# Reshaping a Nanobody Interface on a Winged-Helix Response Regulator

The surface that this binder covers is a short stretch of the target: the end of one helix, the loop that follows, and the first turn of the next helix. It is rich in acidic side chains, but leucines and aromatic rings sit among them. The target is an actinomycete response regulator of the family that joins a CheY-like receiver domain to a winged-helix DNA-binding domain; the sequence shown may be only one domain of it. The binder is a nanobody, a single antibody domain that makes contact mainly through three loops, CDR1, CDR2 and CDR3.

The structures and the effects on binding described here all came from a structure prediction model; none was measured in a laboratory.

Target sequence: MHVLGELRVDTAARRVLLAGTEVVLTAKEFAVLEQLVVRAGEVVSKAEILEHVWDFAYEGDLDIVEVYVSALRRKLGAGLIGTVRGAGYRLERPEAAR

Starting nanobody: QVQLQESGGGLVQAGGSLRLSCAASGNTDYIYAMGWYRQAPGKEREFVAGIYDSGLTKYADSVKGRFTISRDNAKNTVYLQMNSLKPEDTAVYYCAVIRYASAGSTKLNTYWGQGTQVTVSS

Structure prediction before any mutation:
């Protein structure tokens, strides 16, 4: 169980709650969030997210990660995931984000 | 274009070892990852092991603890050390090299070797 402010992420049950309400994520959305949550406060690059979430021989563009980050922001809040330009993404601590 | 040269396949008794090599040549700038897939008769090609530019390694559950992937960046060569081989490991092993399409691009392209046969007899 990972807890960041009102966000609760249960990696074993693959459930996400925001302020006590379950948020339904696709399998890939959850997997991307999981990468950020296990390293909360650290910058996680697009390449690193792709390496953990997509198949090894993925044919496509690294920018696919942006689509999933955008979906997570819509479902969980615009301030939850920060972009560190040129480096990747970071989960923001709720107290700092206020 | 990237050219891939696989070597090291062959026939080996169960419990034995083999070491596969795959040397990449041609346009080898911006390699993102190198790795191995395998395909047994009547089965789909499956992931075996991979190593990313970051140094992260991945293994299929069926080979964890028995196979070790490594890379020599100076030679653009990936190796697969296969220990404790089982008849179930019998397959054609394909090298895969993934590179960025160009400098500054986020587009990834995958290149495949011709395959090398590994046969593990009981």

Residues are numbered sequentially along each chain as shown, not by an antibody scheme.

In the starting model, target Phe56 lay at the center, touched by the binder's Ala33, Tyr37, Phe47, Tyr52 and Ile98. CDR2 reached the target helix at Glu51 and His52. CDR3 ran along the loop from Glu59 to Asp63, held partly by backbone hydrogen bonds. Each design below changed the current lead, which was replaced only when a design was predicted to be better.

## 1. Thr106→Gly

The effect of Thr106→Gly, a swap in CDR3, on target engagement was predicted to be comparable to the current lead, which stayed in place. Thr106 had hydrogen-bonded to target Asp61 and Asp63, touched Leu62 and Asp63, and paired backbone to backbone with Leu62. Glycine kept only the backbone pairing. The lost side-chain contacts apparently contributed little to the predicted ranking.

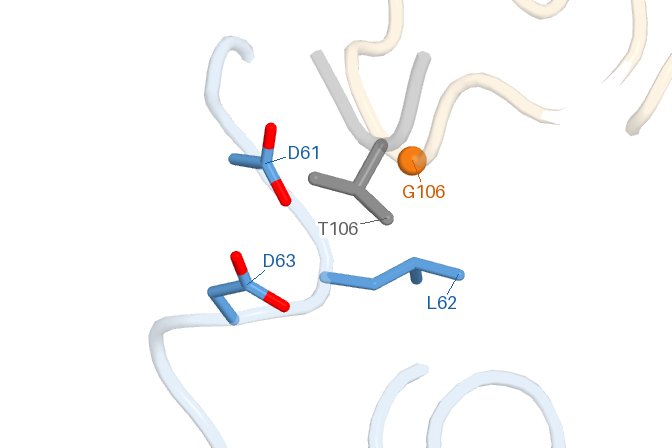
Close-up of Thr106→Gly beside target Asp61, Leu62 and Asp63, with the old side chain in gray, the new one in orange and the target residues in blue. These views use one predicted model apiece and draw its polar contacts as dashes; the text goes by what most predictions agree on, which may be fewer bonds.

## 2. Gly50→Leu

Honestly, the Gly50→Leu mutant looked like a large step backward in the predictions, and the lead was kept. Gly50 sits at the start of CDR2, where it made only slight contact with target Phe56. With leucine there, the model no longer settled on a confident placement of the binder. A likely reason is size: glycine has no side chain, and leucine adds a bulky one in a close-fitting spot.

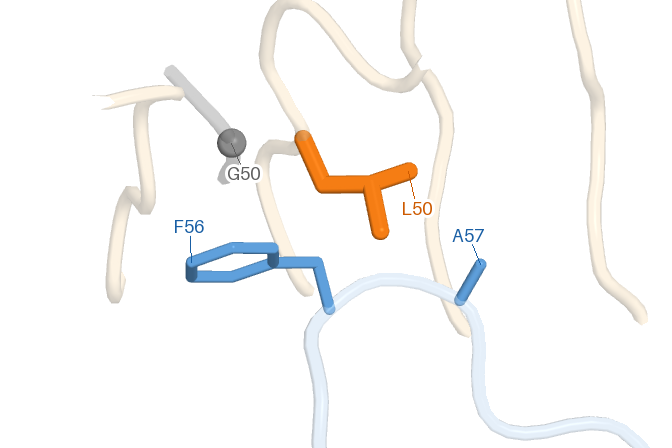
Close-up of Gly50→Leu near target Phe56 and Ala57.

## 3. Leu108→Tyr

Leu108→Tyr, in CDR3, was likely a serious setback by the model's ranking, so it was not carried forward. Leu108 had paired backbone to backbone with target Gly60. Tyrosine lost that pairing and made only a glancing contact with Leu62. The disturbance spread: the binder's Tyr32 moved from target Leu50 to Glu51, while Tyr37 and Tyr100 let go of Phe56 and Leu62. The larger ring probably could not be fitted without shifting the loop.

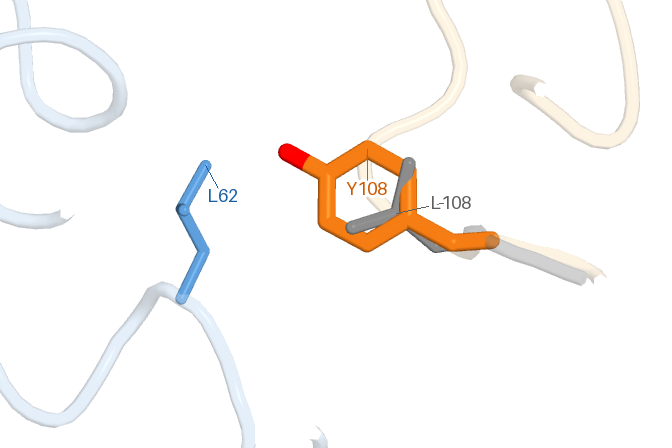
Close-up of Leu108→Tyr near target Leu62, with the old binder laid onto the new pose.

## 4. Thr106→Leu

Thr106→Leu returned to the CDR3 position of the first design, and its predicted effect on target engagement was reduced relative to the lead, which remained. Leucine kept the backbone pairing and the contact with target Leu62 but lost the hydrogen bonds to Asp61 and Asp63. Glycine had lost those bonds too, without a clear penalty, so their absence alone does not explain the result. A bulky nonpolar group beside two acids may be the added cost. The binder's Tyr32 also gained contact with target Glu51.

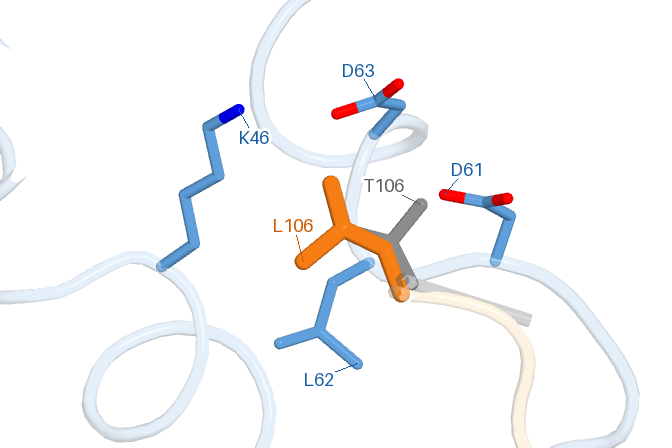
Close-up of Thr106→Leu beside target Lys46, Asp61, Leu62 and Asp63.

## 5. Leu56→Arg

Honestly, the Leu56→Arg mutant, changed in CDR2, looked like a wash in the predictions, and the lead did not change. Leu56 had rested against target Glu51 and His52. Arginine instead formed salt bridges with Glu48 and Glu51, a natural match for acidic side chains. It also came near target Arg39, which carries the same charge, and the contacts of binder Tyr32 with Leu50 and of Ser54 with Glu51 disappeared. The gains and losses may have roughly cancelled.

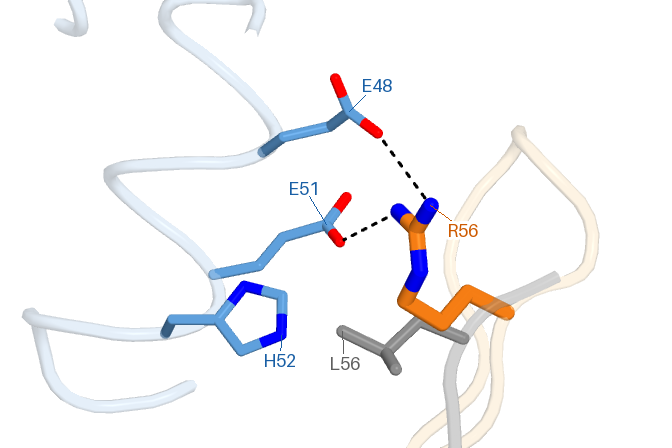
Close-up of Leu56→Arg beside target Glu48, Glu51 and His52.

## 6. Thr110→Glu

Thr110→Glu, near the end of CDR3, was likely a setback according to the model, and the lead was retained. Thr110 had hydrogen-bonded to target Glu59 through both its backbone and its side chain. Glutamate still touched Glu59, but those hydrogen bonds were gone and two negative charges now lay close together. Their repulsion is a plausible reason for the lower ranking.

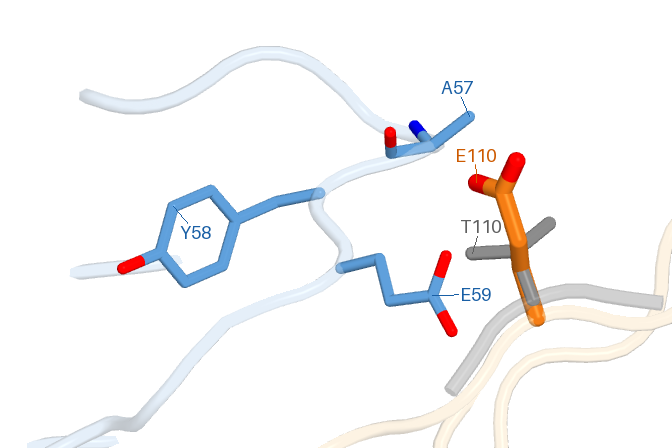
Close-up of Thr110→Glu near target Ala57, Tyr58 and Glu59.

## 7. Gly50→Met

The effect of Gly50→Met on target engagement, again at the start of CDR2, was predicted to be greatly reduced relative to the lead, which was left unchanged. The slight contact of Gly50 with target Phe56 gave way to a model with no trustworthy placement. Methionine is more flexible than leucine, yet it fared no better in kind, which suggests that added bulk is the problem here.

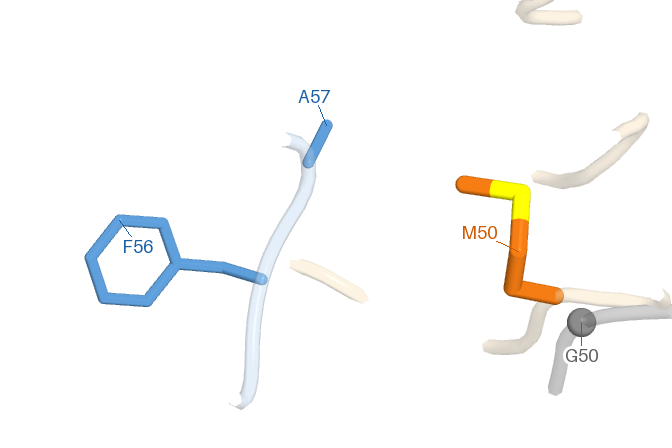
Close-up of Gly50→Met near target Phe56 and Ala57.

## 8. Gly50→Arg

Honestly, the Gly50→Arg mutant also looked like a large step backward in the predictions, and the lead stood. Arginine is long and positively charged, and the target surface is acidic, but the model again found no confident placement. Any attraction from the charge was evidently not enough to offset the change. With three different side chains failing here, size remains the simplest shared explanation.

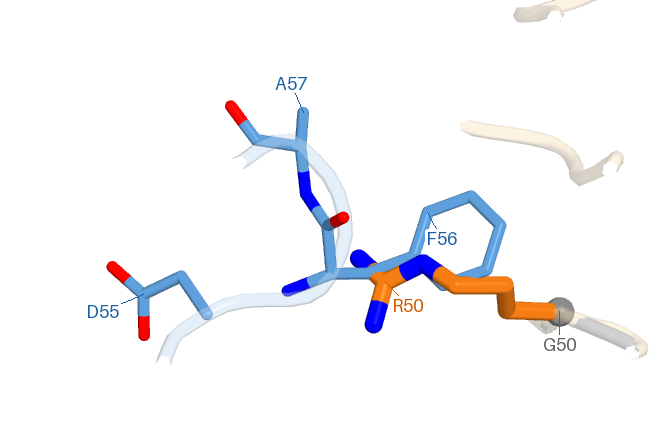
Close-up of Gly50→Arg near target Asp55, Phe56 and Ala57, with the variant laid onto the earlier design's pose.

## 9. Tyr52→Val

Tyr52→Val, in CDR2, was likely a major setback in the model's view, so Tyr52 was kept. That tyrosine had lain against both target Glu51 and target Phe56, joining the helix to the central aromatic residue. Valine is much smaller and has no ring, and the binder lost its confident placement. The lost aromatic surface probably mattered.

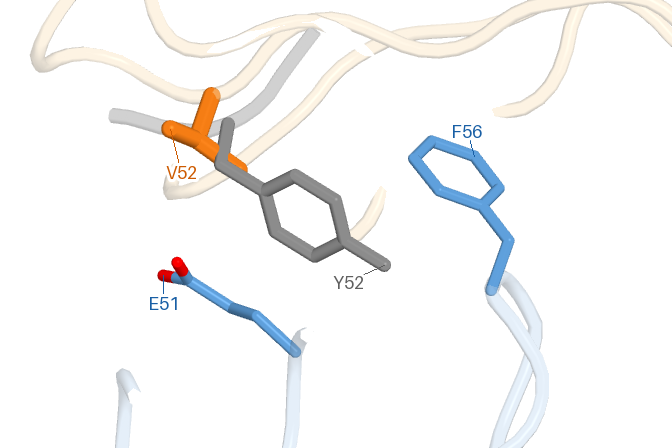
Close-up of Tyr52→Val beside target Glu51 and Phe56, with the variant laid onto the earlier design's pose.

## 10. Gly35→Thr

The effect of Gly35→Thr, at the end of CDR1, on target engagement was predicted to be strongly reduced relative to the lead, which was not replaced. Gly35 had only grazed target Phe56. Threonine made fuller contact with it, as did the binder's Lys58, but Tyr37 lost Phe56 and Ala57, and Ile98 lost Phe56. The added side chain seems to have displaced better-placed neighbors.

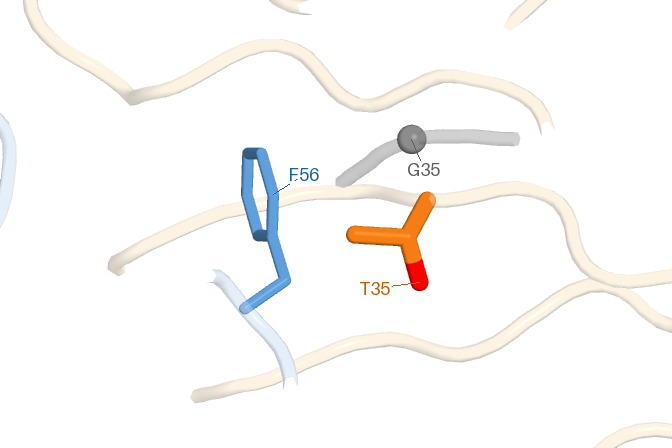
Close-up of Gly35→Thr beside target Phe56.

## 11. Leu56→Asp

Honestly, the Leu56→Asp mutant looked like a wash in the predictions, and Leu56 stayed in the lead. Aspartate kept contact with target Glu51 but lost His52, and it placed a negative charge near another one. That would usually be unfavorable, yet no clear penalty appeared. Since arginine had also ranked level here, charge at this CDR2 position seems to have had little net effect, perhaps because the site is partly open to water.

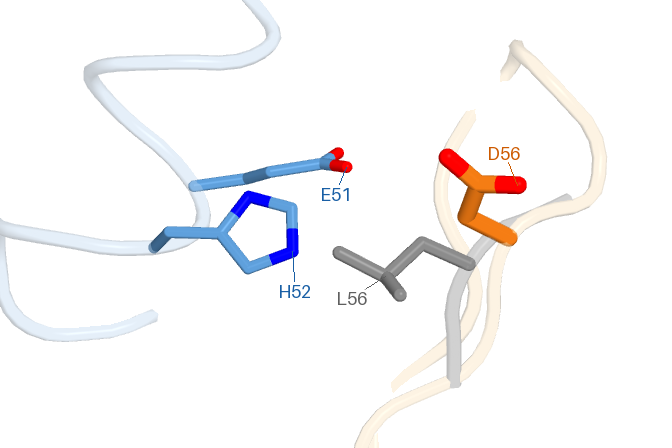
Close-up of Leu56→Asp beside target Glu51 and His52.

## 12. Thr106→Ser

Thr106→Ser was likely a wash by the model's estimate, and the CDR3 threonine was kept. Serine preserved the hydrogen bonds to target Asp61 and Asp63 and the backbone pairing with Leu62, losing only the contacts made by threonine's extra methyl group. Small side chains appear to be interchangeable at this position.

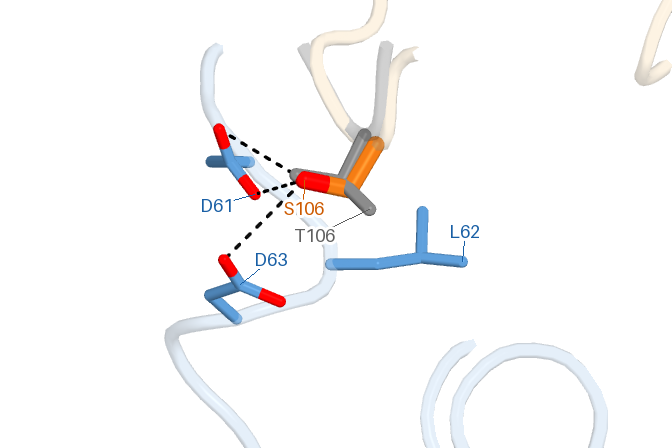
Close-up of Thr106→Ser beside target Asp61, Leu62 and Asp63.

## 13. Tyr100→Met

The effect of Tyr100→Met, in CDR3, on target engagement was predicted to be comparable to the current lead, so no change was adopted. Tyr100 had rested on target Leu62; methionine only brushed it. Elsewhere, binder Tyr32 exchanged Leu50 for Glu51, and Tyr37 lost Phe56. The contacts alone would suggest a loss, so they do not fully explain the level result.

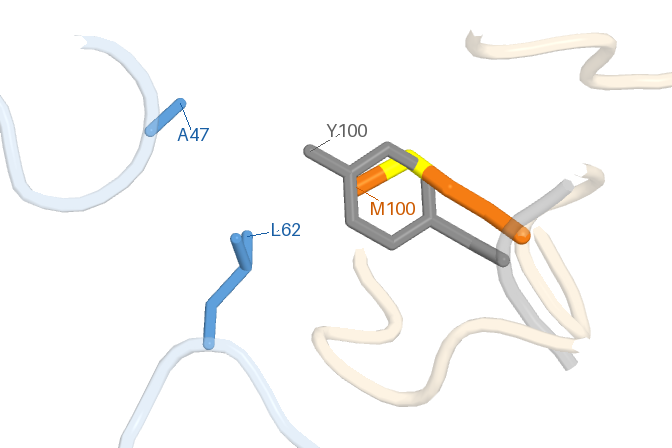
Close-up of Tyr100→Met near target Ala47 and Leu62.

## 14. Leu56→Tyr

Honestly, the Leu56→Tyr mutant looked like an improvement in the predictions, and it became the current lead. Tyrosine touched the same two target residues as leucine had, Glu51 and His52, so the list of contacts does not account for the gain. One possibility is that the broader aromatic ring covered them more fully, something neither arginine nor aspartate could offer in CDR2.

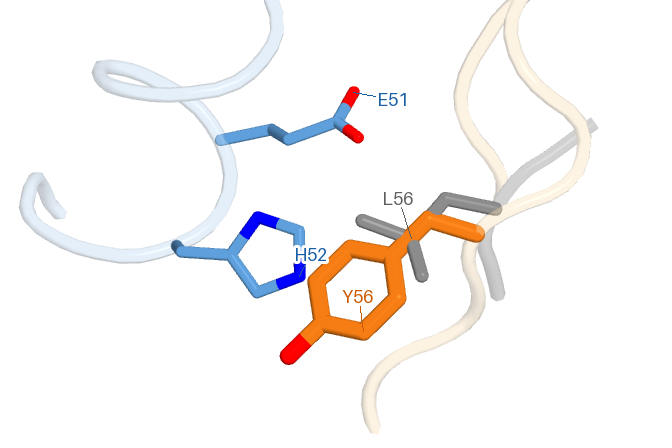
Close-up of Leu56→Tyr beside target Glu51 and His52.

## 15. Ala33→Leu

Ala33→Leu, in CDR1, was likely a severe setback by the model's ranking, and the lead with Tyr56 was kept. Ala33 had fitted its small side chain against target Phe56. With leucine, no reliable placement emerged. As leucine is also nonpolar, its greater size is the likelier cause.

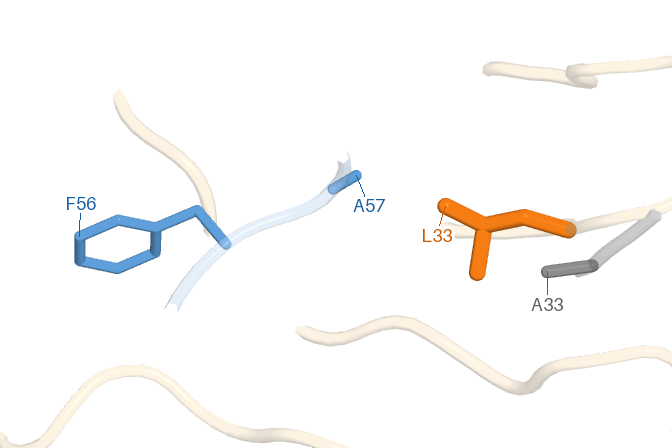
Close-up of Ala33→Leu near target Phe56 and Ala57.

## 16. Tyr32→Phe

The effect of Tyr32→Phe, in CDR1, on target engagement was predicted to be improved relative to the current lead, and the swap was carried forward alongside Tyr56. Tyr32 had touched target Leu50 and hydrogen-bonded to the backbone of Ala47. Phenylalanine gave up that bond, for lack of a hydroxyl, but stayed on Leu50. A wholly nonpolar ring may simply suit the leucine better.

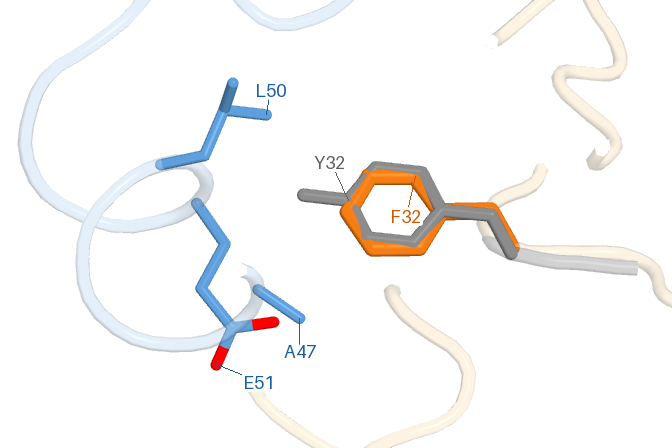
Close-up of Tyr32→Phe beside target Ala47, Leu50 and Glu51.

## 17. Lys58→Trp

Honestly, the Lys58→Trp mutant looked like a large step backward in the predictions, and the lead kept its lysine. In CDR2, Lys58 had hydrogen-bonded to the backbone of target Glu51 and Trp54. Tryptophan lay on His52 and Phe56 instead. Around it, binder Phe32 left Leu50 for Glu48 and Glu51, and Tyr37 gave up Ala57 for a hydrogen bond to the backbone of Phe56. The bulky ring gained contacts but probably cost the lysine's polar ones and the original fit.

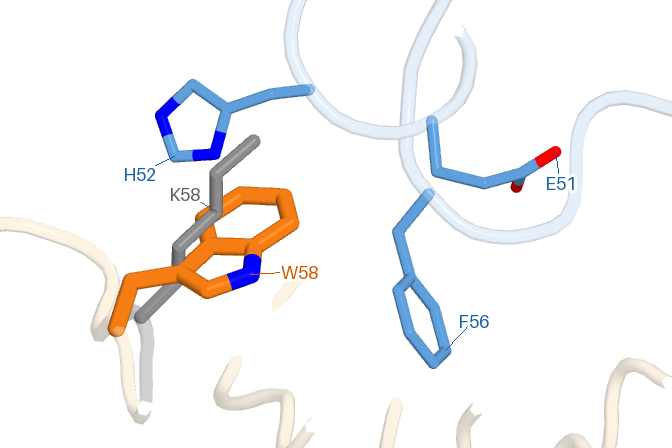
Close-up of Lys58→Trp beside target Glu51, His52 and Phe56, with the old binder laid onto the new pose.

## 18. Thr110→Val

Thr110→Val was likely an improvement by the model's estimate, and it joined Tyr56 and Phe32 in the current lead. Valine lost both hydrogen bonds that Thr110 had made to target Glu59, but it rested against Ala57 and Glu59. Nearby in CDR3, Ile98 gained contact with Ala57, and Leu108 with Leu62. Better nonpolar contact may have outweighed the lost polar bonds.

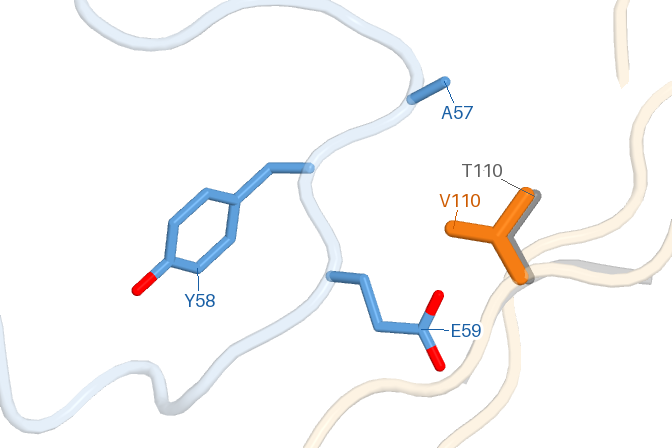
Close-up of Thr110→Val near target Ala57, Tyr58 and Glu59.

## 19. Val110→Arg

The effect of Val110→Arg on target engagement was predicted to be reduced relative to the current lead, which kept its valine. On paper, arginine gained much: a salt bridge and a backbone hydrogen bond with target Glu59, and a hydrogen bond to the backbone of Ala57, while still touching both residues. Yet binder Ile98 lost Phe56, and Trp112 lost Ala57. The long charged side chain may have disturbed the nonpolar contacts around it.

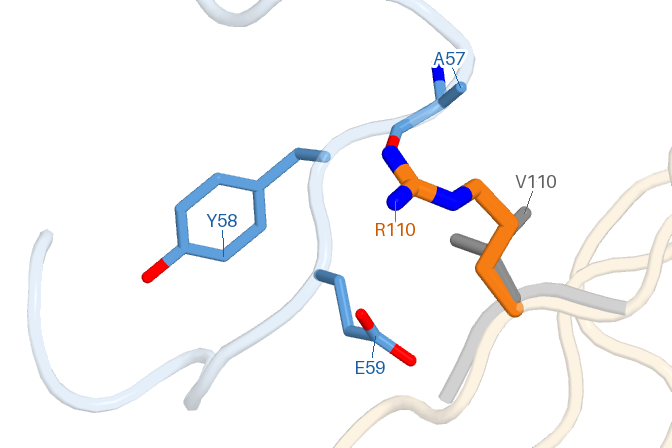
Close-up of Val110→Arg near target Ala57, Tyr58 and Glu59.

## The final design

The best design overall combined Leu56→Tyr, Tyr32→Phe and Thr110→Val. It was predicted to be far better than the starting nanobody, with a confidently modelled interface.

Final nanobody: QVQLQESGGGLVQAGGSLRLSCAASGNTDYIFAMGWYRQAPGKEREFVAGIYDSGYTKYADSVKGRFTISRDNAKNTVYLQMNSLKPEDTAVYYCAVIRYASAGSTKLNVYWGQGTQVTVSS

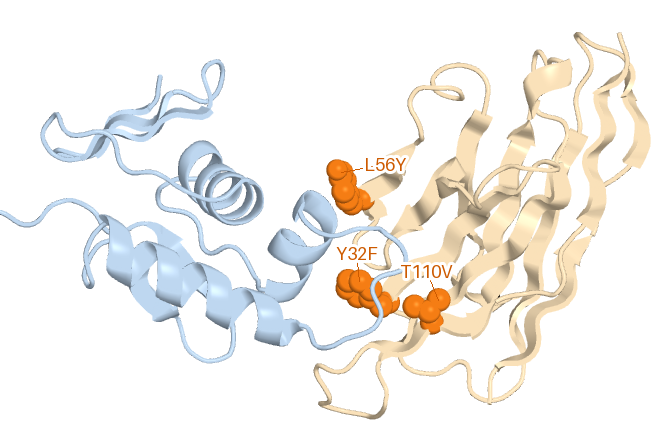
The whole final complex, with the target in pale blue, the binder in pale orange, and the side chains that differ from the start shown as orange spheres.

## What this target wants from a binder

The predictions favor a binder built around target Phe56, with small residues where the fit is close. Binder position 50 is best left as glycine, since leucine, methionine and arginine all cost the model its confident placement. Gly35 and Ala33 also seem to need to stay small, though each was tested with only one replacement. Tyr52 appears to be a key aromatic contact, bridging Phe56 and Glu51; valine was a poor substitute.

Along the target helix, the predictions favor phenylalanine at binder position 32, against Leu50, and tyrosine at 56, beside Glu51 and His52. Position 56 tolerated either charge but gained from neither. Lys58, which reaches backbone groups of the target, is better kept than exchanged for tryptophan.

Along the target loop, position 110 favors a compact nonpolar side chain: valine ranked above threonine, while glutamate and arginine each ranked below the lead they were tested against. Position 106 accepts glycine, serine or threonine but not, it seems, leucine. Leu108 should probably stay, as tyrosine there broke the backbone pairing with Gly60. Position 100 looks more forgiving, since methionine ranked level with tyrosine.

The broader lesson is that an acidic surface does not automatically reward positive charge. Arginine formed salt bridges at positions 56 and 110, yet neither swap was predicted to improve on its lead. What the predictions favor is a close fit, with aromatic or compact nonpolar side chains in the right places, and they warn against bulk that pushes good neighbors aside.